# Shaping an antibody to glutaredoxin-C1

A tyrosine lies within the Cys-Gly-Tyr-Cys motif of glutaredoxin-C1, a small redox protein from Arabidopsis thaliana. That motif and its surroundings are the target site for an antibody Fv. Every structure and every change in binding described here comes from computation, and none has been measured.

Target sequence: MGSMFSGNRMSKEEMEVVVNKAKEIVSAYPVVVFSKTYCGYCQRVKQLLTQLGATFKVLELDEMSDGGEIQSALSEWTGQTTVPNVFIKGNHIGGCDRVMETNKQGKLVPLLTEAGAIADNSSQL

Starting antibody: VH: EVQLLESGGGLVQPGGSLRLSCAASGIDLSGPSVMYWVRQAPGKGLEWIGSIDNIIGDITYYADSAKGRFTISRDNSKNTLYLQMNSLRAEDTAVYYCARDSGDDSPVMALWGQGTLVTVSS VL: DIQMTQSPSSLSASVGDRVTITCQASESIKHRLVAWYQQKPGKAPKLLIYRADNLESGVPSRFSGSGSGTDFTLTISSLQPEDFATYYCQQNGDLLEIILTFGGGTKVEIK

This is the structural model for those sequences.
């Protein structure tokens, strides 16, 4: 059962449960993208990661019964209220603007490689 | 306050060229966004002219009425969007607006400039 | 390109009336990517509704949107004098290719 607002908000205890769920999710995968299926910025982040050859986990919050609660928990935990919300090796990277900036600086591929989302060694026979 | 301001409109003869500017203030155009050009002929409805998507890299899209004649570009050092219009025709007479998405999960025209008038007449 | 057929092209109504404006798309609109704009004479358009039924911040709650597939509706529940304007629907048929079409507009005149 997903957490429901009591009235308009989760209790402190309910929020802590959902924050811990979000932390478990981001720890379970090298890259996690919290997304919505109708979000154009989300699609562009996923497109970039695919073009870079990364393996990543997507959670489409608009298709999850507790997606609203998870989004609220991410906001409480990270300060970011928006999607896409991207984590690499359990670390909060940010939204679309942060991901694109990190890529323009040449820092995104190294982060993905360190996380094991992209092959580090291209030696082949 | 975030604002868009168009300029560069005026009177031009058929076959001529004109470059419109859309100066942004309160936002940095180098950041990821979608921006638009929309026109409105006198007494007529809105017509989308083209888009520029700079989220991954500058990718432009044009209405059929603009393809091959109009070019959208940006100059980040001047925080300005441009519309280069060539081979102008009388039916290009319109108020030209620039617009920007909201930077959230929906690509819509959340912020509009006030428009600049282009008149194509001999 | 997706065509948007907006109706009616004009209407007259009294203060307090419920006003309904419709747009029909020539094909189904993915993700309900339809927006509604208000334009007053001599002014730039203003966004009212995005993604079919989401009210833009600062827009009065008497405005609402609905619809999916090919049929979309803007409703003003109780028309006010300041709602005299022309209203446009707009579709974005794809999240990645930003190719848009406006409806023809609906001029709302207040008696």
């Amino acid at each position: 059962m997903g957490s429901m607002f009591s009235g308009n908000r989760m209790s402190k205890e309910e929020m802590e449960v959902v924050v811990n769920k979000a932390k478990e999710i981001v720890s379970a995968y090298p890259v996690v993208v919290f997304s919505k299926t109708y979000c154009g910025y989300c699609q562009r982040v996923k497109q970039l990661l695919t073009q870079l050859g990364a393996t990543f986990k997507v959670l489409e919050l608009d298709e999850m019964s507790d997606g609203g609660e998870i989004q609220s928990a991410l906001s409480e935990w990270t300060g970011q209220t928006t999607v896409p919300n991207v984590f690499i090796k359990g670390n909060h990277i940010g939204g679309c603007d942060r991901v694109m900036e990190t890529n323009k600086q040449g820092k995104l591929v190294p982060l993905l490689t360190e996380a094991g989302a992209i092959a580090d060694n291209s030696s082949q026979l | 306050e975030v604002q868009l301001l168009e300029s560069g409109g005026g009177l031009v003869q058929p076959g001529g060229s004109l470059r419109l500017s859309c100066a942004a203030s309160g936002i940095d155009l180098s950041g990821p966004s979608v921006m638009y050009w929309v026109r409105q002929a006198p007494g007529k409805g809105l017509e989308w002219i083209g888009s520029i998507d700079n989220i991954i890299g500058d990718i432009t899209y044009y209405a059929d009425s603009a393809k091959g004649r109009f070019t959208i570009s940006r100059d980040n050092s001047k925080n300005t969007l441009y519309l280069q219009m060539n081979s102008l025709r009388a039916e290009d007479t319109a108020v030209y607006y620039c617009a920007r998405d909201s930077g959230d999960d929906s690509p819509v025209m959340a912020l509009w400039g006030q428009g600049t008038l282009v008149t194509v007449s001999s | 390109d997706i065509q948007m057929t907006q109706s009616p092209s004009s209407l007259s109504a009294s203060v307090g009336d419920r006003v309904t404006i419709t747009c029909q798309a020539s094909e189904s609109i993915k993700h309900r990517l339809v927006a509604w704009y208000q334009q007053k004479p001599g002014k730039a358009p203003k966004l009212l509704i995005y993604r079919a039924d989401n009210l833009e911040s600062g827009v009065p709650s008497r405005f609402s949107g609905s619809g999916s597939g090919t049929d979309f509706t803007l409703t003003i529940s109780s028309l006010q004098p300041e709602d005299f304007a022309t209203y446009y629907c707009q579709q974005n048929g794809d999240l990645l290719e930003i190719i848009l079409t406006f409806g023809g507009g609906t001029k709302v005149e207040i008696k």

The prefixes H: and L: mark the antibody's heavy and light chains, and unprefixed residues belong to the target. Numbering runs sequentially along each chain, without an antibody numbering scheme. Each step makes one substitution in the incumbent, the best design so far.

## Step 1

What does H:D53E do in CDR-H2?

Predicted binding is about the same, so the incumbent stays. H:Asp53 rests against Arg44 and forms a salt bridge with it. Glutamate, one carbon longer, keeps the bridge but loses the packing, while H:Pro32 gains a backbone hydrogen bond to Tyr41. Either acid can apparently serve this arginine.

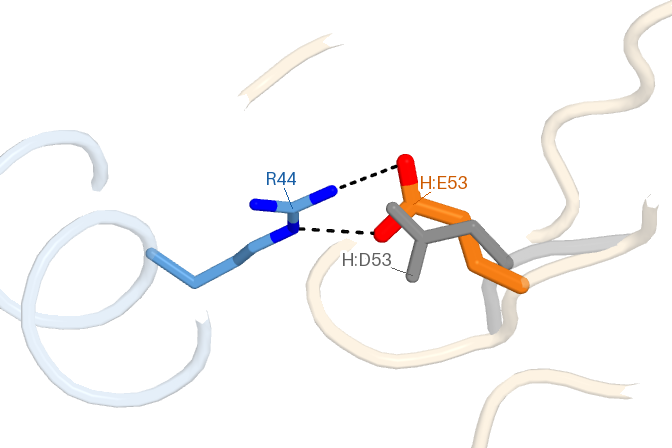
H:D53E beside Arg44, with the old side chain gray, the new one orange and target residues blue. The close-ups each come from a single predicted structure, whose polar contacts are dashed; the discussion ignores those that don't recur across predictions.

## Step 2

How does H:D105N fare in CDR-H3?

The variant is a poorer predicted binder. H:Asp105 lies against Tyr38 and Cys39 in a target loop, whereas asparagine makes no lasting contact. The two side chains are similar in size, so the missing charge may matter, although the aspartate has no salt bridge here.

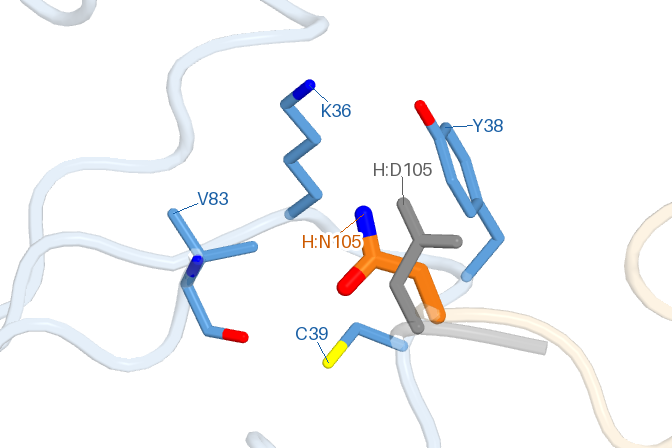
H:D105N with Lys36, Tyr38, Cys39 and Val83.

## Step 3

What follows from H:D101E, also in CDR-H3?

It gives a far poorer predicted binder. H:Asp101 both hydrogen-bonds to Tyr41 and sits against it. With glutamate, the antibody cannot be placed reliably on the target. The charge is unchanged, which suggests that the reach of the side chain matters.

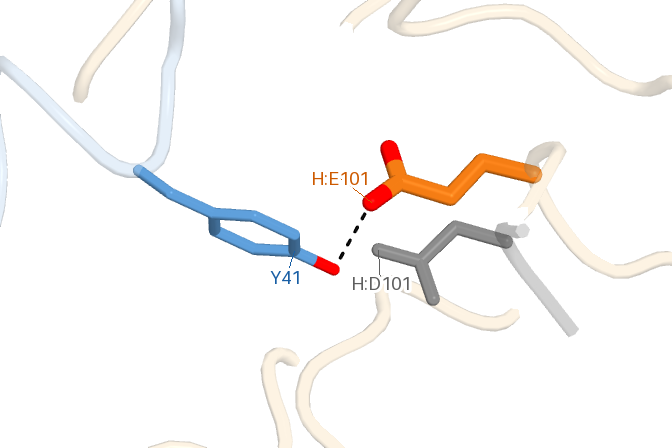
H:D101E with Tyr41.

## Step 4

What happens with L:L95D in CDR-L3?

Predicted binding is much poorer. L:Leu95 nestles against Tyr38, Cys39, Gly40 and Gln43, and its backbone hydrogen-bonds to Arg44. The aspartate variant yields no trustworthy arrangement of the complex. A likely reason is that a charged group loses water in this snug spot without replacing leucine's nonpolar packing.

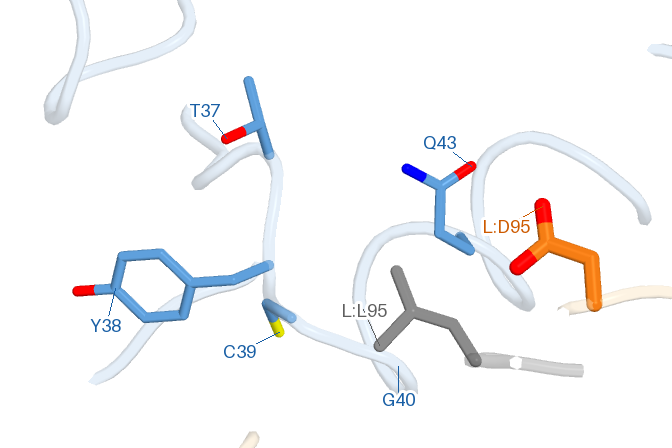
L:L95D laid onto the earlier design's pose, with Thr37, Tyr38, Cys39, Gly40 and Gln43.

## Step 5

How does H:D105G compare with the incumbent?

This is a poorer predicted binder. Glycine gives up the aspartate's contacts with Tyr38 and Cys39. Its backbone hydrogen-bonds to that of Gly40, and H:Pro32 gains a backbone bond to Tyr41, but these do not compensate. Together with asparagine, the result suggests that aspartate helps seat CDR-H3 against the target loop.

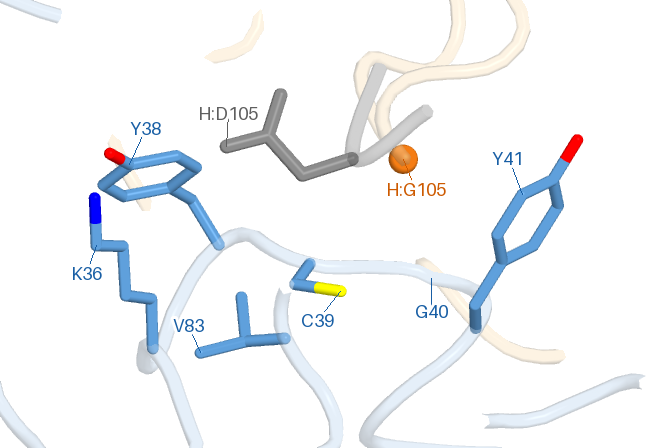
H:D105G with Lys36, Tyr38, Cys39, Gly40, Tyr41 and Val83.

## Step 6

What is the effect of H:V34T in CDR-H1?

A far poorer predicted binder results. H:Val34 only grazes Tyr41, yet exchanging a methyl group for a hydroxyl leaves the model unsure how the partners meet. Target contacts do not explain this, though valine may support the antibody's own loops.

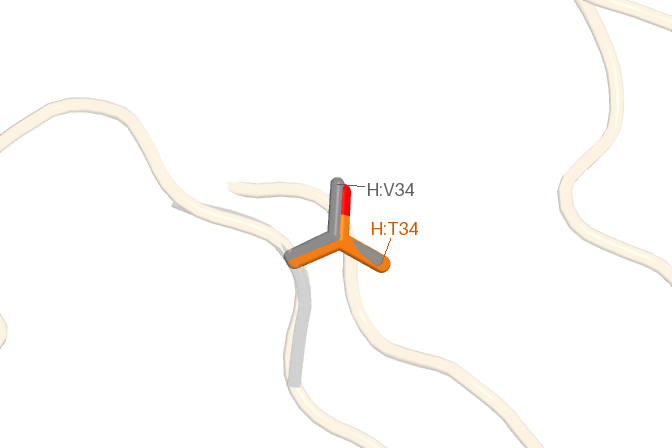
H:V34T laid onto the earlier design's pose, with no target residue close enough to draw.

## Step 7

Where does H:I55L in CDR-H2 leave the design?

It becomes a much poorer predicted binder. H:Ile55 fits against Tyr41, Arg44 and Met100, while the leucine variant has no dependable docked structure. Both side chains are hydrophobic and equal in size, so isoleucine's branch near the backbone probably matters to the fit.

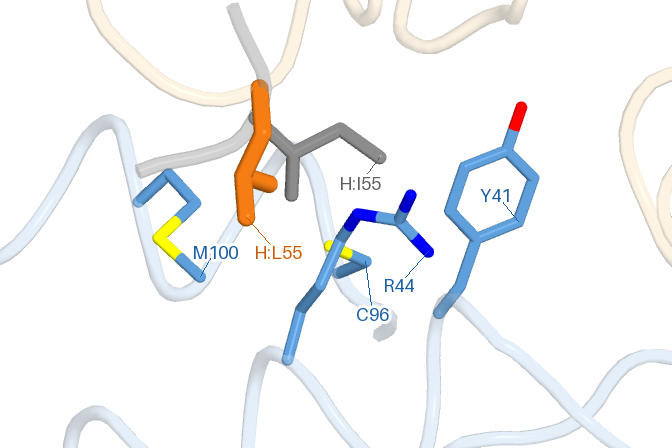
H:I55L with Tyr41, Arg44, Cys96 and Met100.

## Step 8

What does H:G31R do in CDR-H1?

It makes a better predicted binder, which becomes the incumbent. H:Gly31 has no persistent contact with the target, but arginine reaches Asp97 and forms a salt bridge. H:Pro32 also gains its backbone hydrogen bond to Tyr41. That bond appeared in steps 1 and 5 without a net benefit, so the new charge pair is the likelier cause.

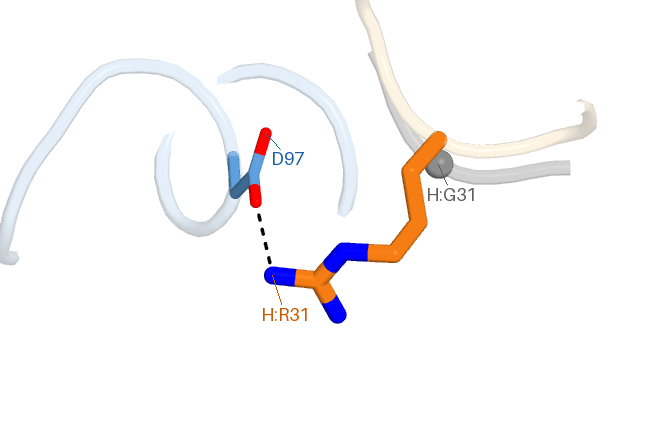
H:G31R with Asp97.

## Step 9

How does L:R51Q fare in CDR-L2?

The result is a far poorer predicted binder. L:Arg51 leans on Tyr38, and so does glutamine, so the contacts leave the drop unexplained. Arginine's flat, positive end may suit the aromatic ring better than a neutral amide does.

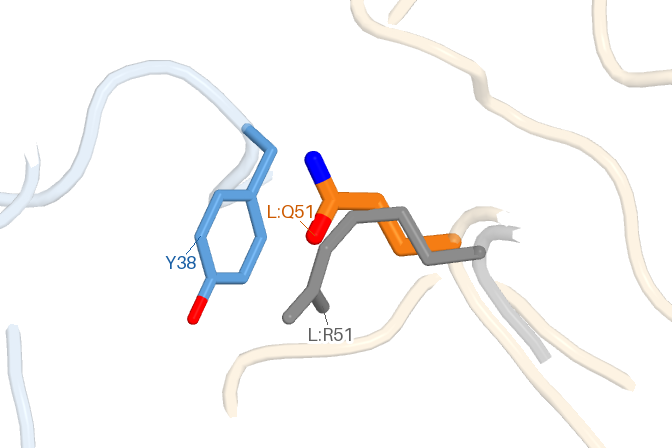
L:R51Q with Tyr38.

## Step 10

What comes of H:S33W in CDR-H1?

Predicted binding is far poorer. Serine and tryptophan both merely brush Tyr41, so the large ring adds little direct contact. H:Ile55 gains packing with Met100 and H:Asp105 with Tyr38, which does not account for the loss. The extra bulk may strain neighboring loops.

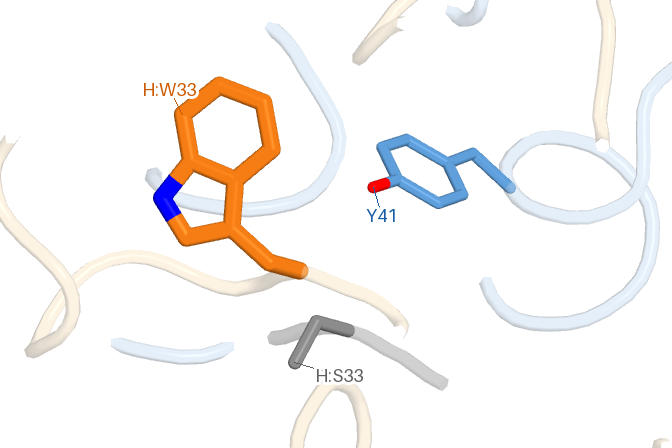
H:S33W with Tyr41.

## Step 11

What happens with H:D101L in CDR-H3?

The design is a poorer predicted binder. Leucine cannot keep the aspartate's hydrogen bond to Tyr41 and hardly meets the ring. H:Asp104 now contacts Tyr41 and H:Asp105 contacts Tyr38, but H:Pro32 loses its bond to Tyr41 and H:Asp53 its packing with Arg44. Taken with glutamate, this suggests that the position needs both a short side chain and a hydrogen-bond acceptor.

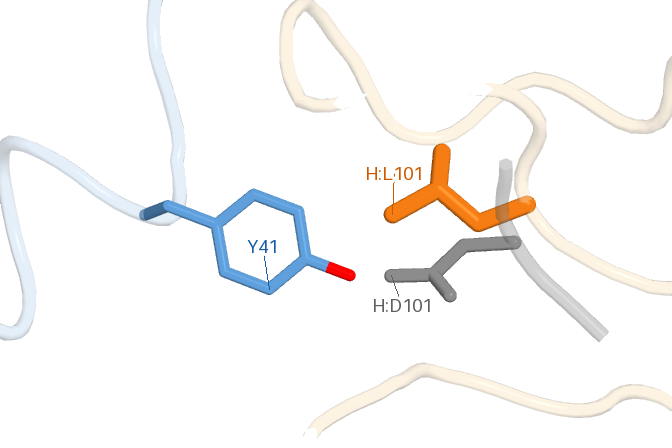
H:D101L with Tyr41.

## Step 12

What is the effect of L:I98T in CDR-L3?

It yields a poorer predicted binder. L:Ile98 just reaches Arg44, and the smaller, polar threonine has no stable target contact. L:Leu96 gains a backbone hydrogen bond to Arg44, but packing is lost between H:Asp53 and Arg44 and between H:Ile56 and Met100. Isoleucine may help brace the loops around the arginine.

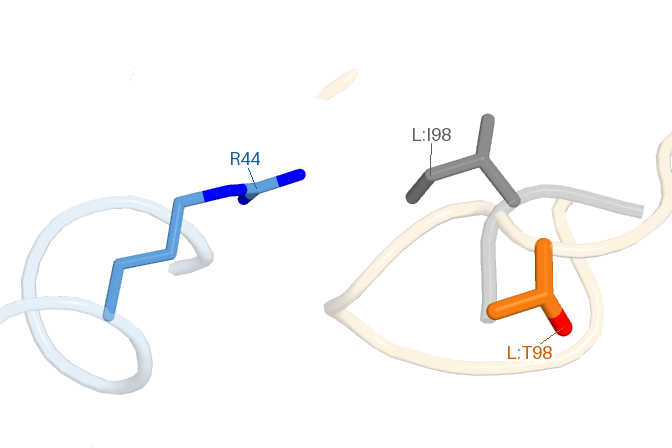
L:I98T with Arg44.

## Step 13

How does H:S33L compare with the incumbent?

Predicted binding is poorer. Like serine, leucine only skims Tyr41. H:Ile55 gains contact with Met100, but Tyr41 loses its hydrogen bond from H:Pro32's backbone and its packing with H:Asp101, and L:Leu95 slips off Cys39. Both bulky replacements do harm, the larger one more, suggesting that there is little room here.

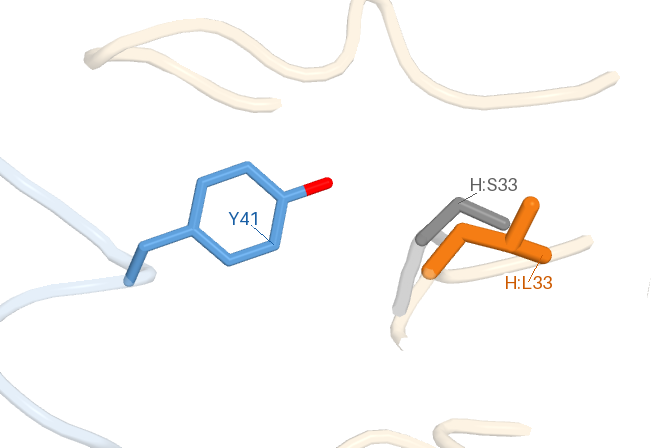
H:S33L with Tyr41.

## Step 14

What does H:D53E do in the current incumbent?

This time it gives a better predicted binder and is carried forward alongside H:G31R. As in step 1, glutamate keeps the Arg44 salt bridge without the aspartate's packing. Now, however, H:Ile56 reaches Leu48 and L:Arg51 hydrogen-bonds to Tyr38. The only difference in background is H:Arg31, so the longer acid may permit a better seating once Asp97 is engaged.

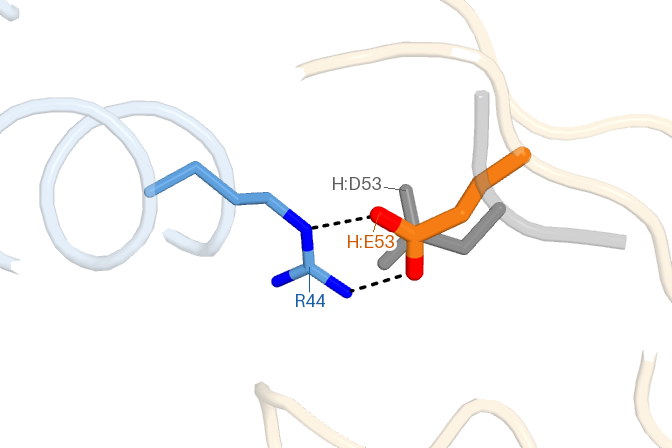
H:D53E with Arg44.

## Step 15

What follows from H:P107F in CDR-H3?

The variant is a better predicted binder and takes over as the incumbent. H:Pro107 makes no sustained contact, whereas phenylalanine settles against Gly40, Tyr41 and Arg44. Glycine's lack of a side chain plausibly leaves room for the ring, and the neighboring tyrosine and arginine offer broad surfaces for it to cover.

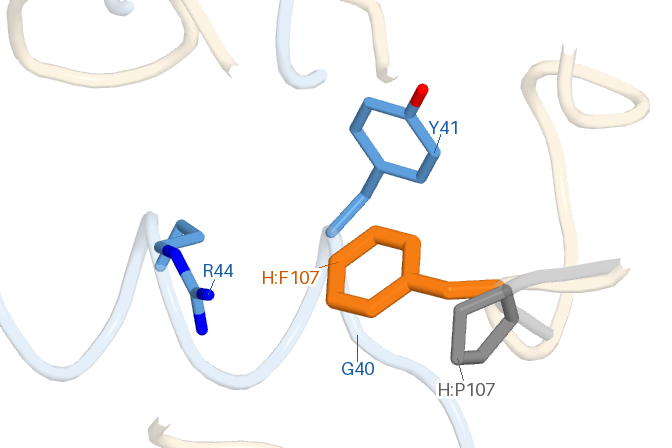
H:P107F with Gly40, Tyr41 and Arg44.

## The resulting design

The best design combines H:G31R, H:D53E and H:P107F. It is a far better predicted binder than the starting antibody, and its interface is modelled with confidence.

Final antibody: VH: EVQLLESGGGLVQPGGSLRLSCAASGIDLSRPSVMYWVRQAPGKGLEWIGSIENIIGDITYYADSAKGRFTISRDNSKNTLYLQMNSLRAEDTAVYYCARDSGDDSFVMALWGQGTLVTVSS VL: DIQMTQSPSSLSASVGDRVTITCQASESIKHRLVAWYQQKPGKAPKLLIYRADNLESGVPSRFSGSGSGTDFTLTISSLQPEDFATYYCQQNGDLLEIILTFGGGTKVEIK

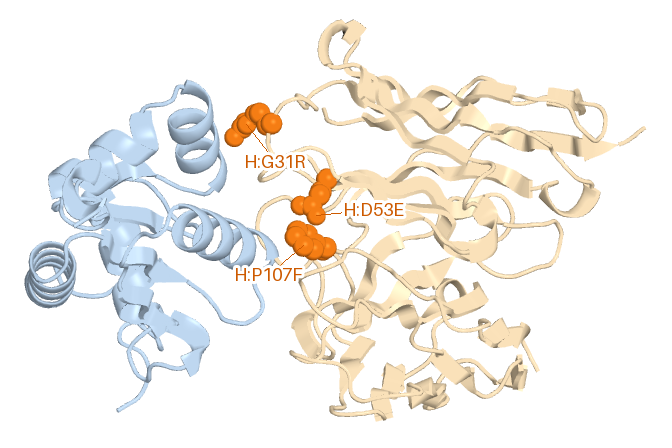
The whole final complex, with the target pale blue, the antibody pale orange and the side chains that differ from the start as orange spheres.

## What this target wants from a binder

Around Tyr41 and Arg44, the predictions favor closely fitted shapes: a short hydrogen-bonding acid at H:Asp101, a beta-branched hydrophobe at H:Ile55 and an aromatic ring at H:Phe107. They also favor complementary charges, with H:Arg31 meeting Asp97 and an acid meeting Arg44. H:Glu53 is the preferred acid when H:Arg31 is present.

Along the Tyr38 loop, the models prefer nonpolar L:Leu95, positive L:Arg51 and acidic H:Asp105. H:Pro32, H:Ile56, H:Ser106, L:His31 and L:Leu96 also contribute contacts, but their preferences are untested.

The predictions argue against bulk at H:Ser33, negative charge at L:Leu95, and polar replacements for H:Val34 or L:Ile98, however slight their contact with the target. Even conservative substitutions at H:Asp101 and H:Ile55 are costly in these models. New contacts are better sought from positions such as H:31 and H:107, which start without a steady partner but lie within reach of one.